The target was large ribosomal subunit protein bL17 from Shewanella loihica.

Target sequence: MRHRKSGRQLNRNSSHRQAMFRNMASSLVRHEVIKTTVAKAKELRRVVEPLITLAKSDSVANRRLAFARTRDAEVVGKLFNELGPRYQERPGGYTRILKCGLRTGDKAPMAYIELVGRPEAAEAVEEAAE

Starting nanobody sequence: QVQLVESGGGLVQAGGSLRLSCAASGLTFNIVLTAWFRRAPGKEREFVAAIIVPINTAYYADSVKGRFTISRDHAKNTVSLQMNSLRPEDTAVYYCAAVTNVIEFTIDDPNAYNYWGQGTRVTVSA

Modelled complex:
Amino acid sequence: MRHRKSGRQLNRNSSHRQAMFRNMASSLVRHEVIKTTVAKAKELRRVVEPLITLAKSDSVANRRLAFARTRDAEVVGKLFNELGPRYQERPGGYTRILKCGLRTGDKAPMAYIELVGRPEAAEAVEEAAE
Amino acid sequence: QVQLVESGGGLVQAGGSLRLSCAASGLTFNIVLTAWFRRAPGKEREFVAAIIVPINTAYYADSVKGRFTISRDHAKNTVSLQMNSLRPEDTAVYYCAAVTNVIEFTIDDPNAYNYWGQGTRVTVSA
Repeated sequence: MRHRKSGRQLNRNSSHRQAMFRNMASSLVRHEVIKTTVAKAKELRRVVEPLITLAKSDSVANRRLAFARTRDAEVVGKLFNELGPRYQERPGGYTRILKCGLRTGDKAPMAYIELVGRPEAAEAVEEAAE
Repeated sequence: QVQLVESGGGLVQAGGSLRLSCAASGLTFNIVLTAWFRRAPGKEREFVAAIIVPINTAYYADSVKGRFTISRDHAKNTVSLQMNSLRPEDTAVYYCAAVTNVIEFTIDDPNAYNYWGQGTRVTVSA
């Protein structure tokens, strides 16, 4: 039975959701702050914080695992070269969610999600999430 | 402990400009967000603008968008509000507010802020 695999995707929306959060995670690592819905910000935290925890132990194996999750070598570089060292002494809670009212039109609750303890020189880029 | 002191209020004609400043002192390294609120006579405090520290991303109330600009000078530990095209309805006491060390926060809720200045009065005459 091992040569016959029934591992086809049963929920195609799950694959699209995973790709969206992978891209959002990469954007958060690059820019250190993004604007999105409150619901997406909370879910993005659950994706990004394990990546930062992984980056606190710099090894070839861990860099490869981070690349498998992000698919972005530049993001992996930043994770291990900058973010891992930045949060070395912090046991968790590397992100902050700042709720900022309702989006015009559909009234979705909006928030900024940011990395805590950012250096002064970092610049925010607003990103339209959805 | 964080102390906030506003300055720059005054009387100005409609269409004019003012620049407010908020000087922070004390344990300011923990400030993650600084905001301006205003209170017109007989009204509740209304959100005006906020700046997210240290990245300097700004958020504005719809009523002031395009007319007001919030900015931060890290070296002087100050946050400023440039108010252009002022209208009589902008007349209020303007307050600087700040918050430290939060994980989730509602930017436009005055009850969410820990530190407040004493206020500076802005009067816009017709």

Every structure and outcome here was computed, and none was confirmed by experiment.

## Variant 1: I55V

I55V shortened a CDR2 side chain (numbering is sequential along each chain). I55 had no assignable partners, since the starting binder could not be placed reliably. Under I55V, predicted binding remained just as poor. The placement stayed uncertain, and the start remained the running best.

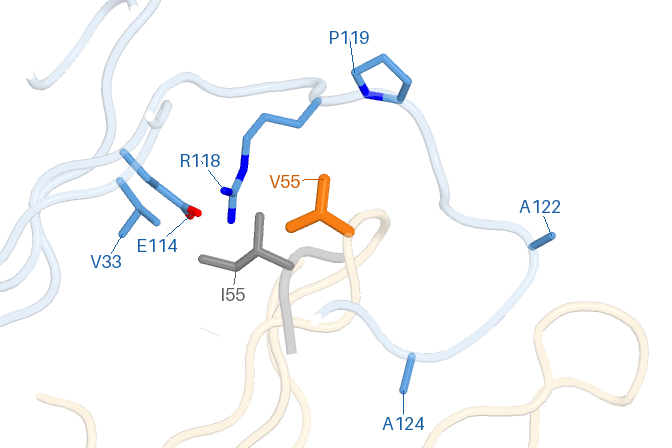
I55V near target V33 and E114, with the old side chain gray, the new one orange and target residues blue. In every panel, a dashed line is a polar contact in that particular model; some don't hold up in repeat predictions, and the text doesn't count them.

## Variant 2: Y59M

Y59M removed a CDR2 aromatic ring whose contacts were likewise unknown. Applied to this binder, it yielded predicted binding about equal to the running best. No dependable pose emerged, and it was dropped.

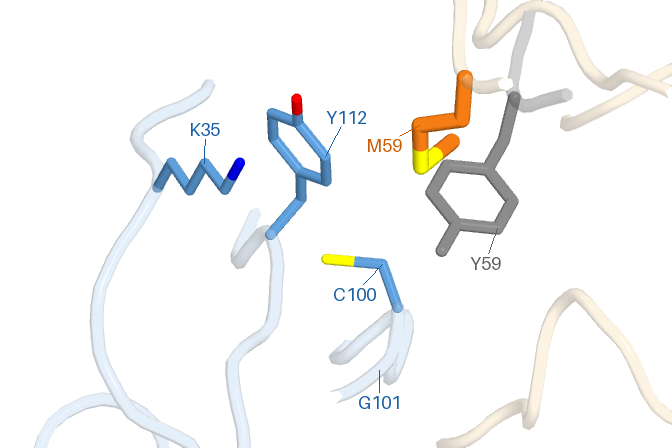
Y59M near target K35, C100 and Y112.

## Variant 3: P54R/F105M

P54R/F105M changed CDR2 and CDR3 at residues with no established partners. In summary, the prediction was a large improvement, and this became the running best.

In a now well-defined pose, R54 formed salt bridges with target E32 and E114 and hydrogen-bonded to the L115 backbone, despite lying near R86 and R118. M105 paired its backbone with target I97 and K99 and rested against L98. Charge complementarity, a better fit along that strand, or both may have helped; neither replacement was tested alone.

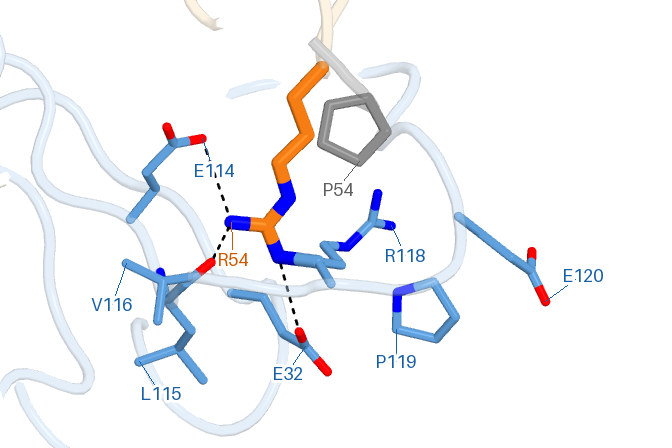
P54R near target E32, E114 and L115.

## Variant 4: I52G/I107K

Binder I52 had touched target L98 and Y112, while I107 lay against L98 and K99 and bonded to the K99 backbone. I52G/I107K was expected to lower affinity sharply and was discarded. The pose became unreliable, plausibly because glycine and lysine both stripped hydrophobic cover from L98.

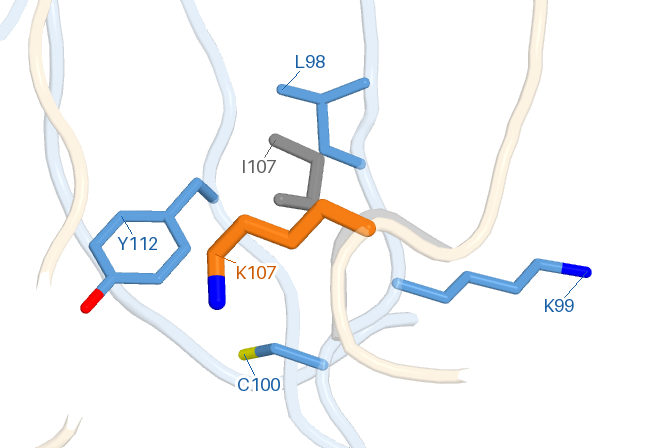
I107K near target L98 and K99, with the old binder laid onto the new pose.

## Variant 5: V32L/R54H

Binder V32 in CDR1 had touched target R96, and R54 had paired with E32 and E114. When V32L/R54H was made, predicted binding stayed about level, and the running best stood.

L32 still met R96, while H54 hydrogen-bonded to E114. The pose shifted, and binder R72 gained a salt bridge with target E120, perhaps offsetting those lost.

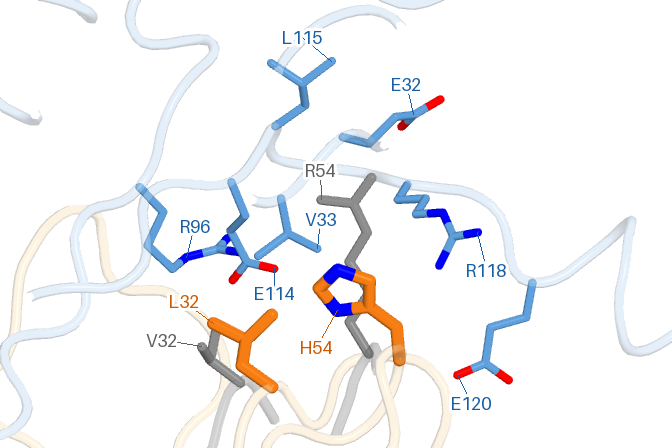
V32L/R54H near target E32, R96 and E114.

## Variant 6: T106S

T106S removed a methyl group from a CDR3 residue that had leaned on target K99. It was a predicted gain for binding and was carried forward.

S106 only grazed K99, while binder V102 gained contact with target R96. Losing the branch may have let the loop settle, though the contacts did not clearly explain the gain.

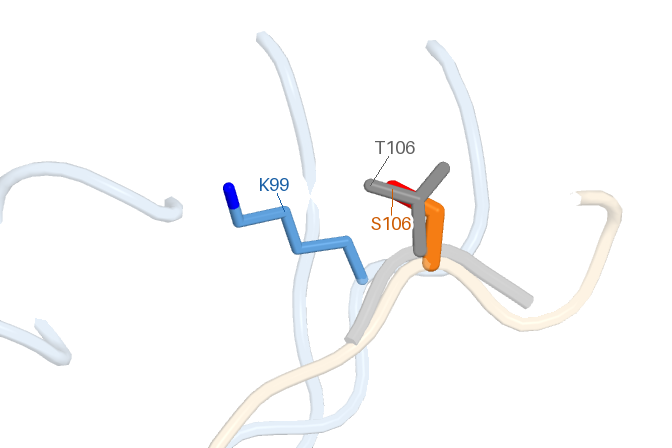
T106S beside target K99.

## Variant 7: F29W/I103W/M105F

Binder F29 had brushed target R118, I103 had made backbone bonds to R45 and I97, and M105 had lain along I97 to K99. Under F29W/I103W/M105F, predicted binding was far worse, and the variant was rejected.

No reliable pose remained. Bulky rings may have disturbed the CDR3 strand pairing, but no single replacement could be blamed.

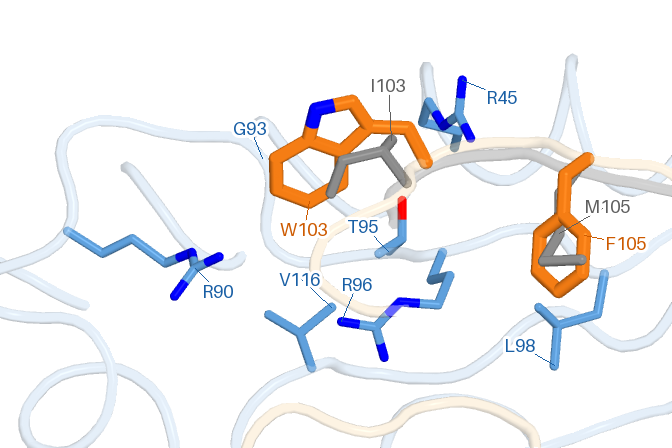
I103W/M105F near target R45, R96 and L98.

## Variant 8: N30R/I103R

Binder N30 had no lasting partner, and I103 had bonded through its backbone. N30R/I103R yielded a binder predicted to match the running best and was not kept.

R30 formed salt bridges with target E123 and E127. R103 kept the backbone bonds and paired with target E49, but sat near the like-charged R45. That repulsion, and binder R54's lost bridge to E32, may have cancelled the gains.

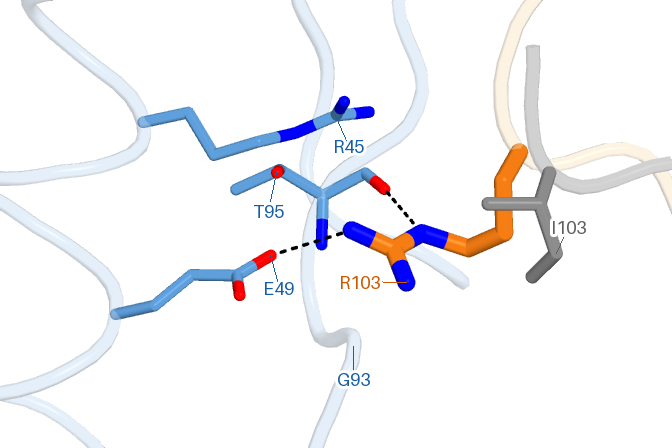
I103R near target R45 and E49, with the old binder laid onto the new pose.

## Variant 9: R54N

R54N removed a charge that had paired with target E32 but also lay near R86. The prediction amounted to a neutral change, and R54 stayed. N54 hydrogen-bonded to target E114, as histidine had, suggesting that a polar group could serve here without a positive charge.

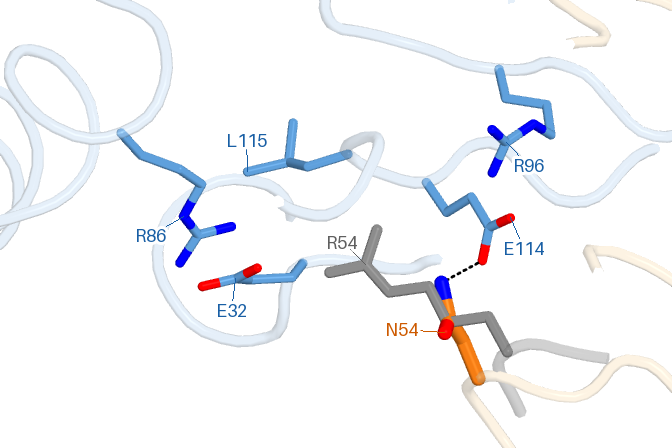
R54N near target E32, R86 and E114.

## Variant 10: V32I/I55V/V102G

Binder V32 had touched target R96 and L98, I55 had met V33 and Y112, and V102 had rested on R96. V32I/I55V/V102G was expected to raise affinity and became the running best.

I32 kept the same partners, V55 added target A124, and G102 retained only the backbone bond to R96. Glycine may have eased the loop's fit, but the credit could not be divided. I55V alone had been tried only before the binder had a defined pose.

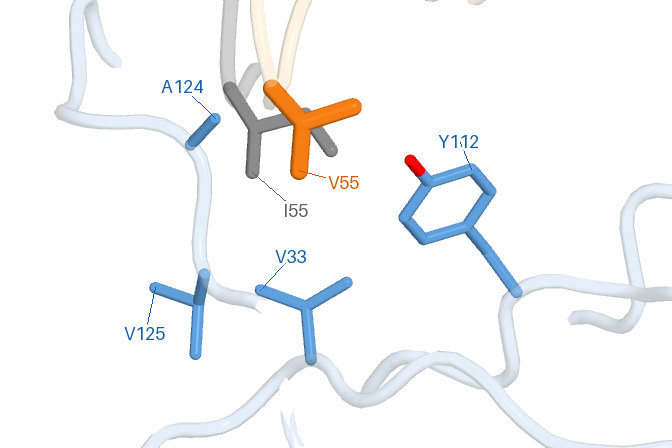
I55V near target V33, Y112 and A124.

## Variant 11: I32W/I103Q

Binder I32 had lain against target R96 and L98, and I103 had bonded to R45 and I97. With I32W/I103Q made, predicted binding fell steeply, and both were dropped.

W32 added contacts with target I97 and E114, and Q103 kept the backbone bonds, but binder G102 lost its bond to R96 and I107 left C100. Tryptophan may have crowded CDR3.

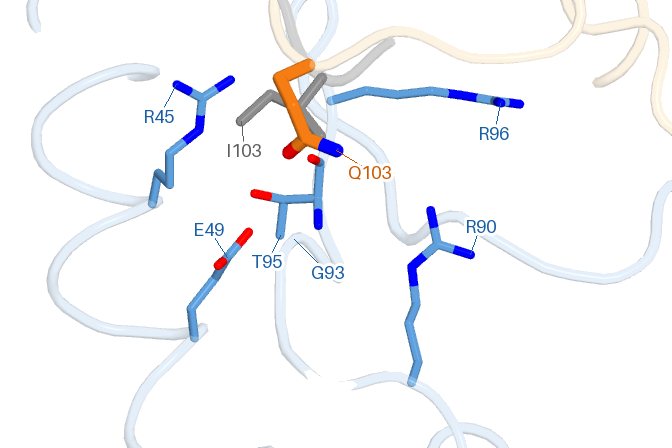
I103Q near target R45, G93 and R96.

## Variant 12: N30Y/V55W

Binder N30 had lacked a steady partner, while V55 had touched target V33, Y112 and A124. N30Y/V55W was a predicted loss for binding and was set aside.

Y30 found no partner either. W55 hydrogen-bonded to target E114, while binder R54 lost its bridge to E114 and Y59 lost hold of Y112. The large ring probably displaced its neighbours.

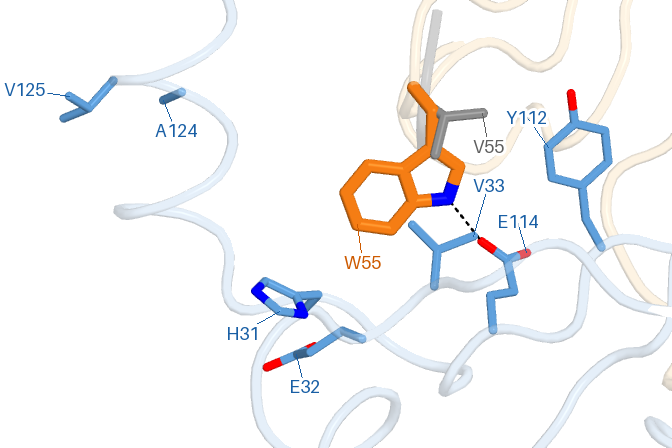
V55W near target E32, V33, Y112 and E114.

## Variant 13: I52V/I103Q/S106W

Binder I52 had touched target Y112, I103 had bonded to R45 and I97, and S106 had skimmed K99. Under I52V/I103Q/S106W, predicted binding was essentially unaffected, and the running best stood.

V52 kept Y112, Q103 kept the I97 bond, and W106 lay against K99, so small size was apparently not essential at 106. Tolerance of Q103 here suggested that I32W had driven the loss in variant 11.

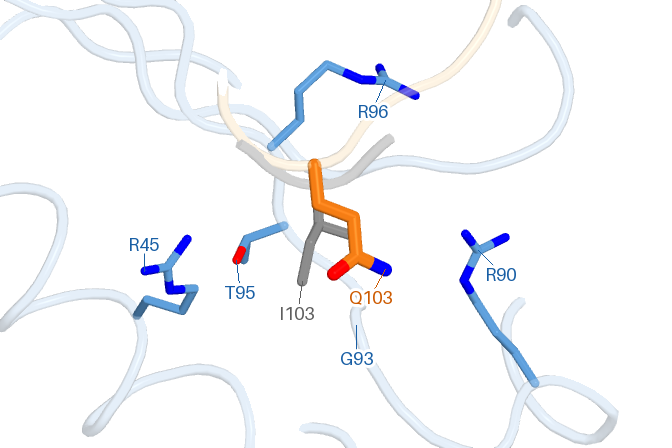
I103Q near target R45, G93 and T95.

## Variant 14: M105V

Binder M105 had paired with the backbone of target I97 and K99 and touched L98. M105V yielded a binder of about equal predicted strength and was not adopted. V105 preserved these contacts, suggesting that a shorter aliphatic side chain sufficed.

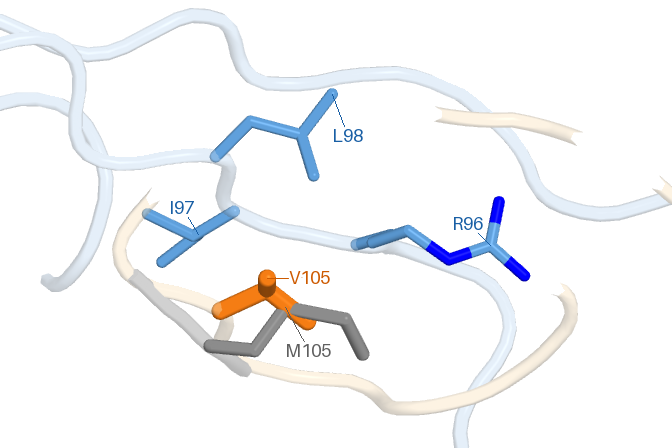
M105V near target R96, I97 and L98.

## Variant 15: N30E/L33R

In CDR1, N30 had no stable contact, and L33 had rested against target L98. In sum, N30E/L33R was a large predicted setback and was discarded.

The binder could no longer be placed reliably. A charge against hydrophobic L98 was a likely cause, though E30 might also have repelled the target's acidic tail.

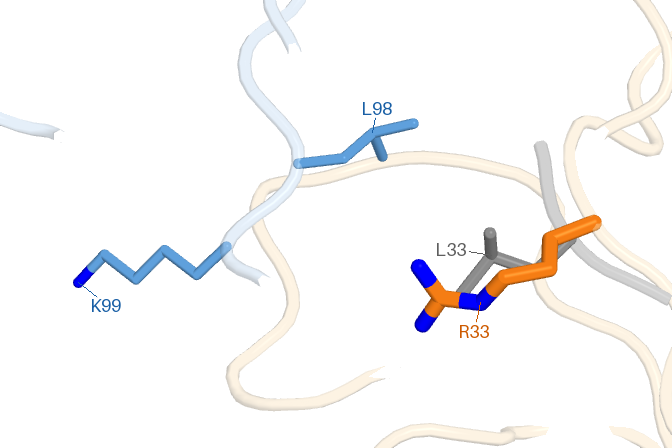
L33R near target L98 and K99, with the old binder laid onto the new pose.

## What the predictions favored

The best design was variant 10, carrying V32I/P54R/I55V/V102G/F105M/T106S relative to the start. It had far better predicted binding and a confidently modelled interface.

Final sequence: QVQLVESGGGLVQAGGSLRLSCAASGLTFNIILTAWFRRAPGKEREFVAAIIVRVNTAYYADSVKGRFTISRDHAKNTVSLQMNSLRPEDTAVYYCAAVTNGIEMSIDDPNAYNYWGQGTRVTVSA

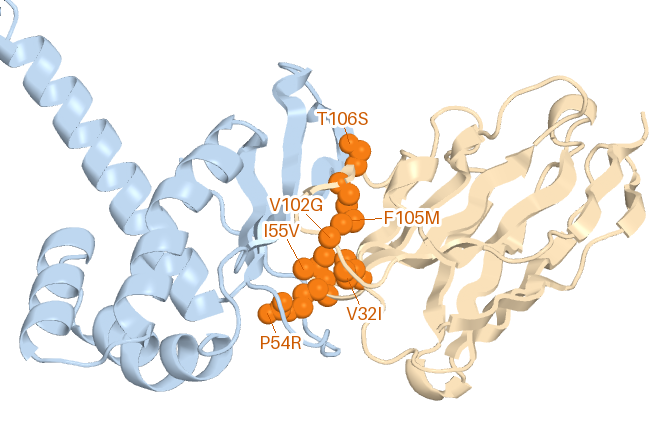
The final complex, with the target pale blue, the binder pale orange and side chains that differ from the start as orange spheres.

The predictions favored a CDR3 whose backbone, at 102, 103, 105 and 107, bonded along the target strand from R96 to K99. Methionine or valine suited 105, and 103 tolerated polar side chains. Binder E104, never varied, formed salt bridges with target K42, R45 and K99.

Around that strand, they favored modest aliphatic side chains at binder 32, 33, 52, 55 and 107, covering target V33, L98, C100 and Y112, with binder Y59 also holding Y112. Position 54 suited a hydrogen-bond donor facing target E114, charged or not.

They disfavored variants with charges at 33 or 107, glycine at 52, or large aromatics at 32, 55, 103 or 105, although each of these warnings came from combined replacements. Extra salt bridges to the target's acidic tail came with no net predicted benefit.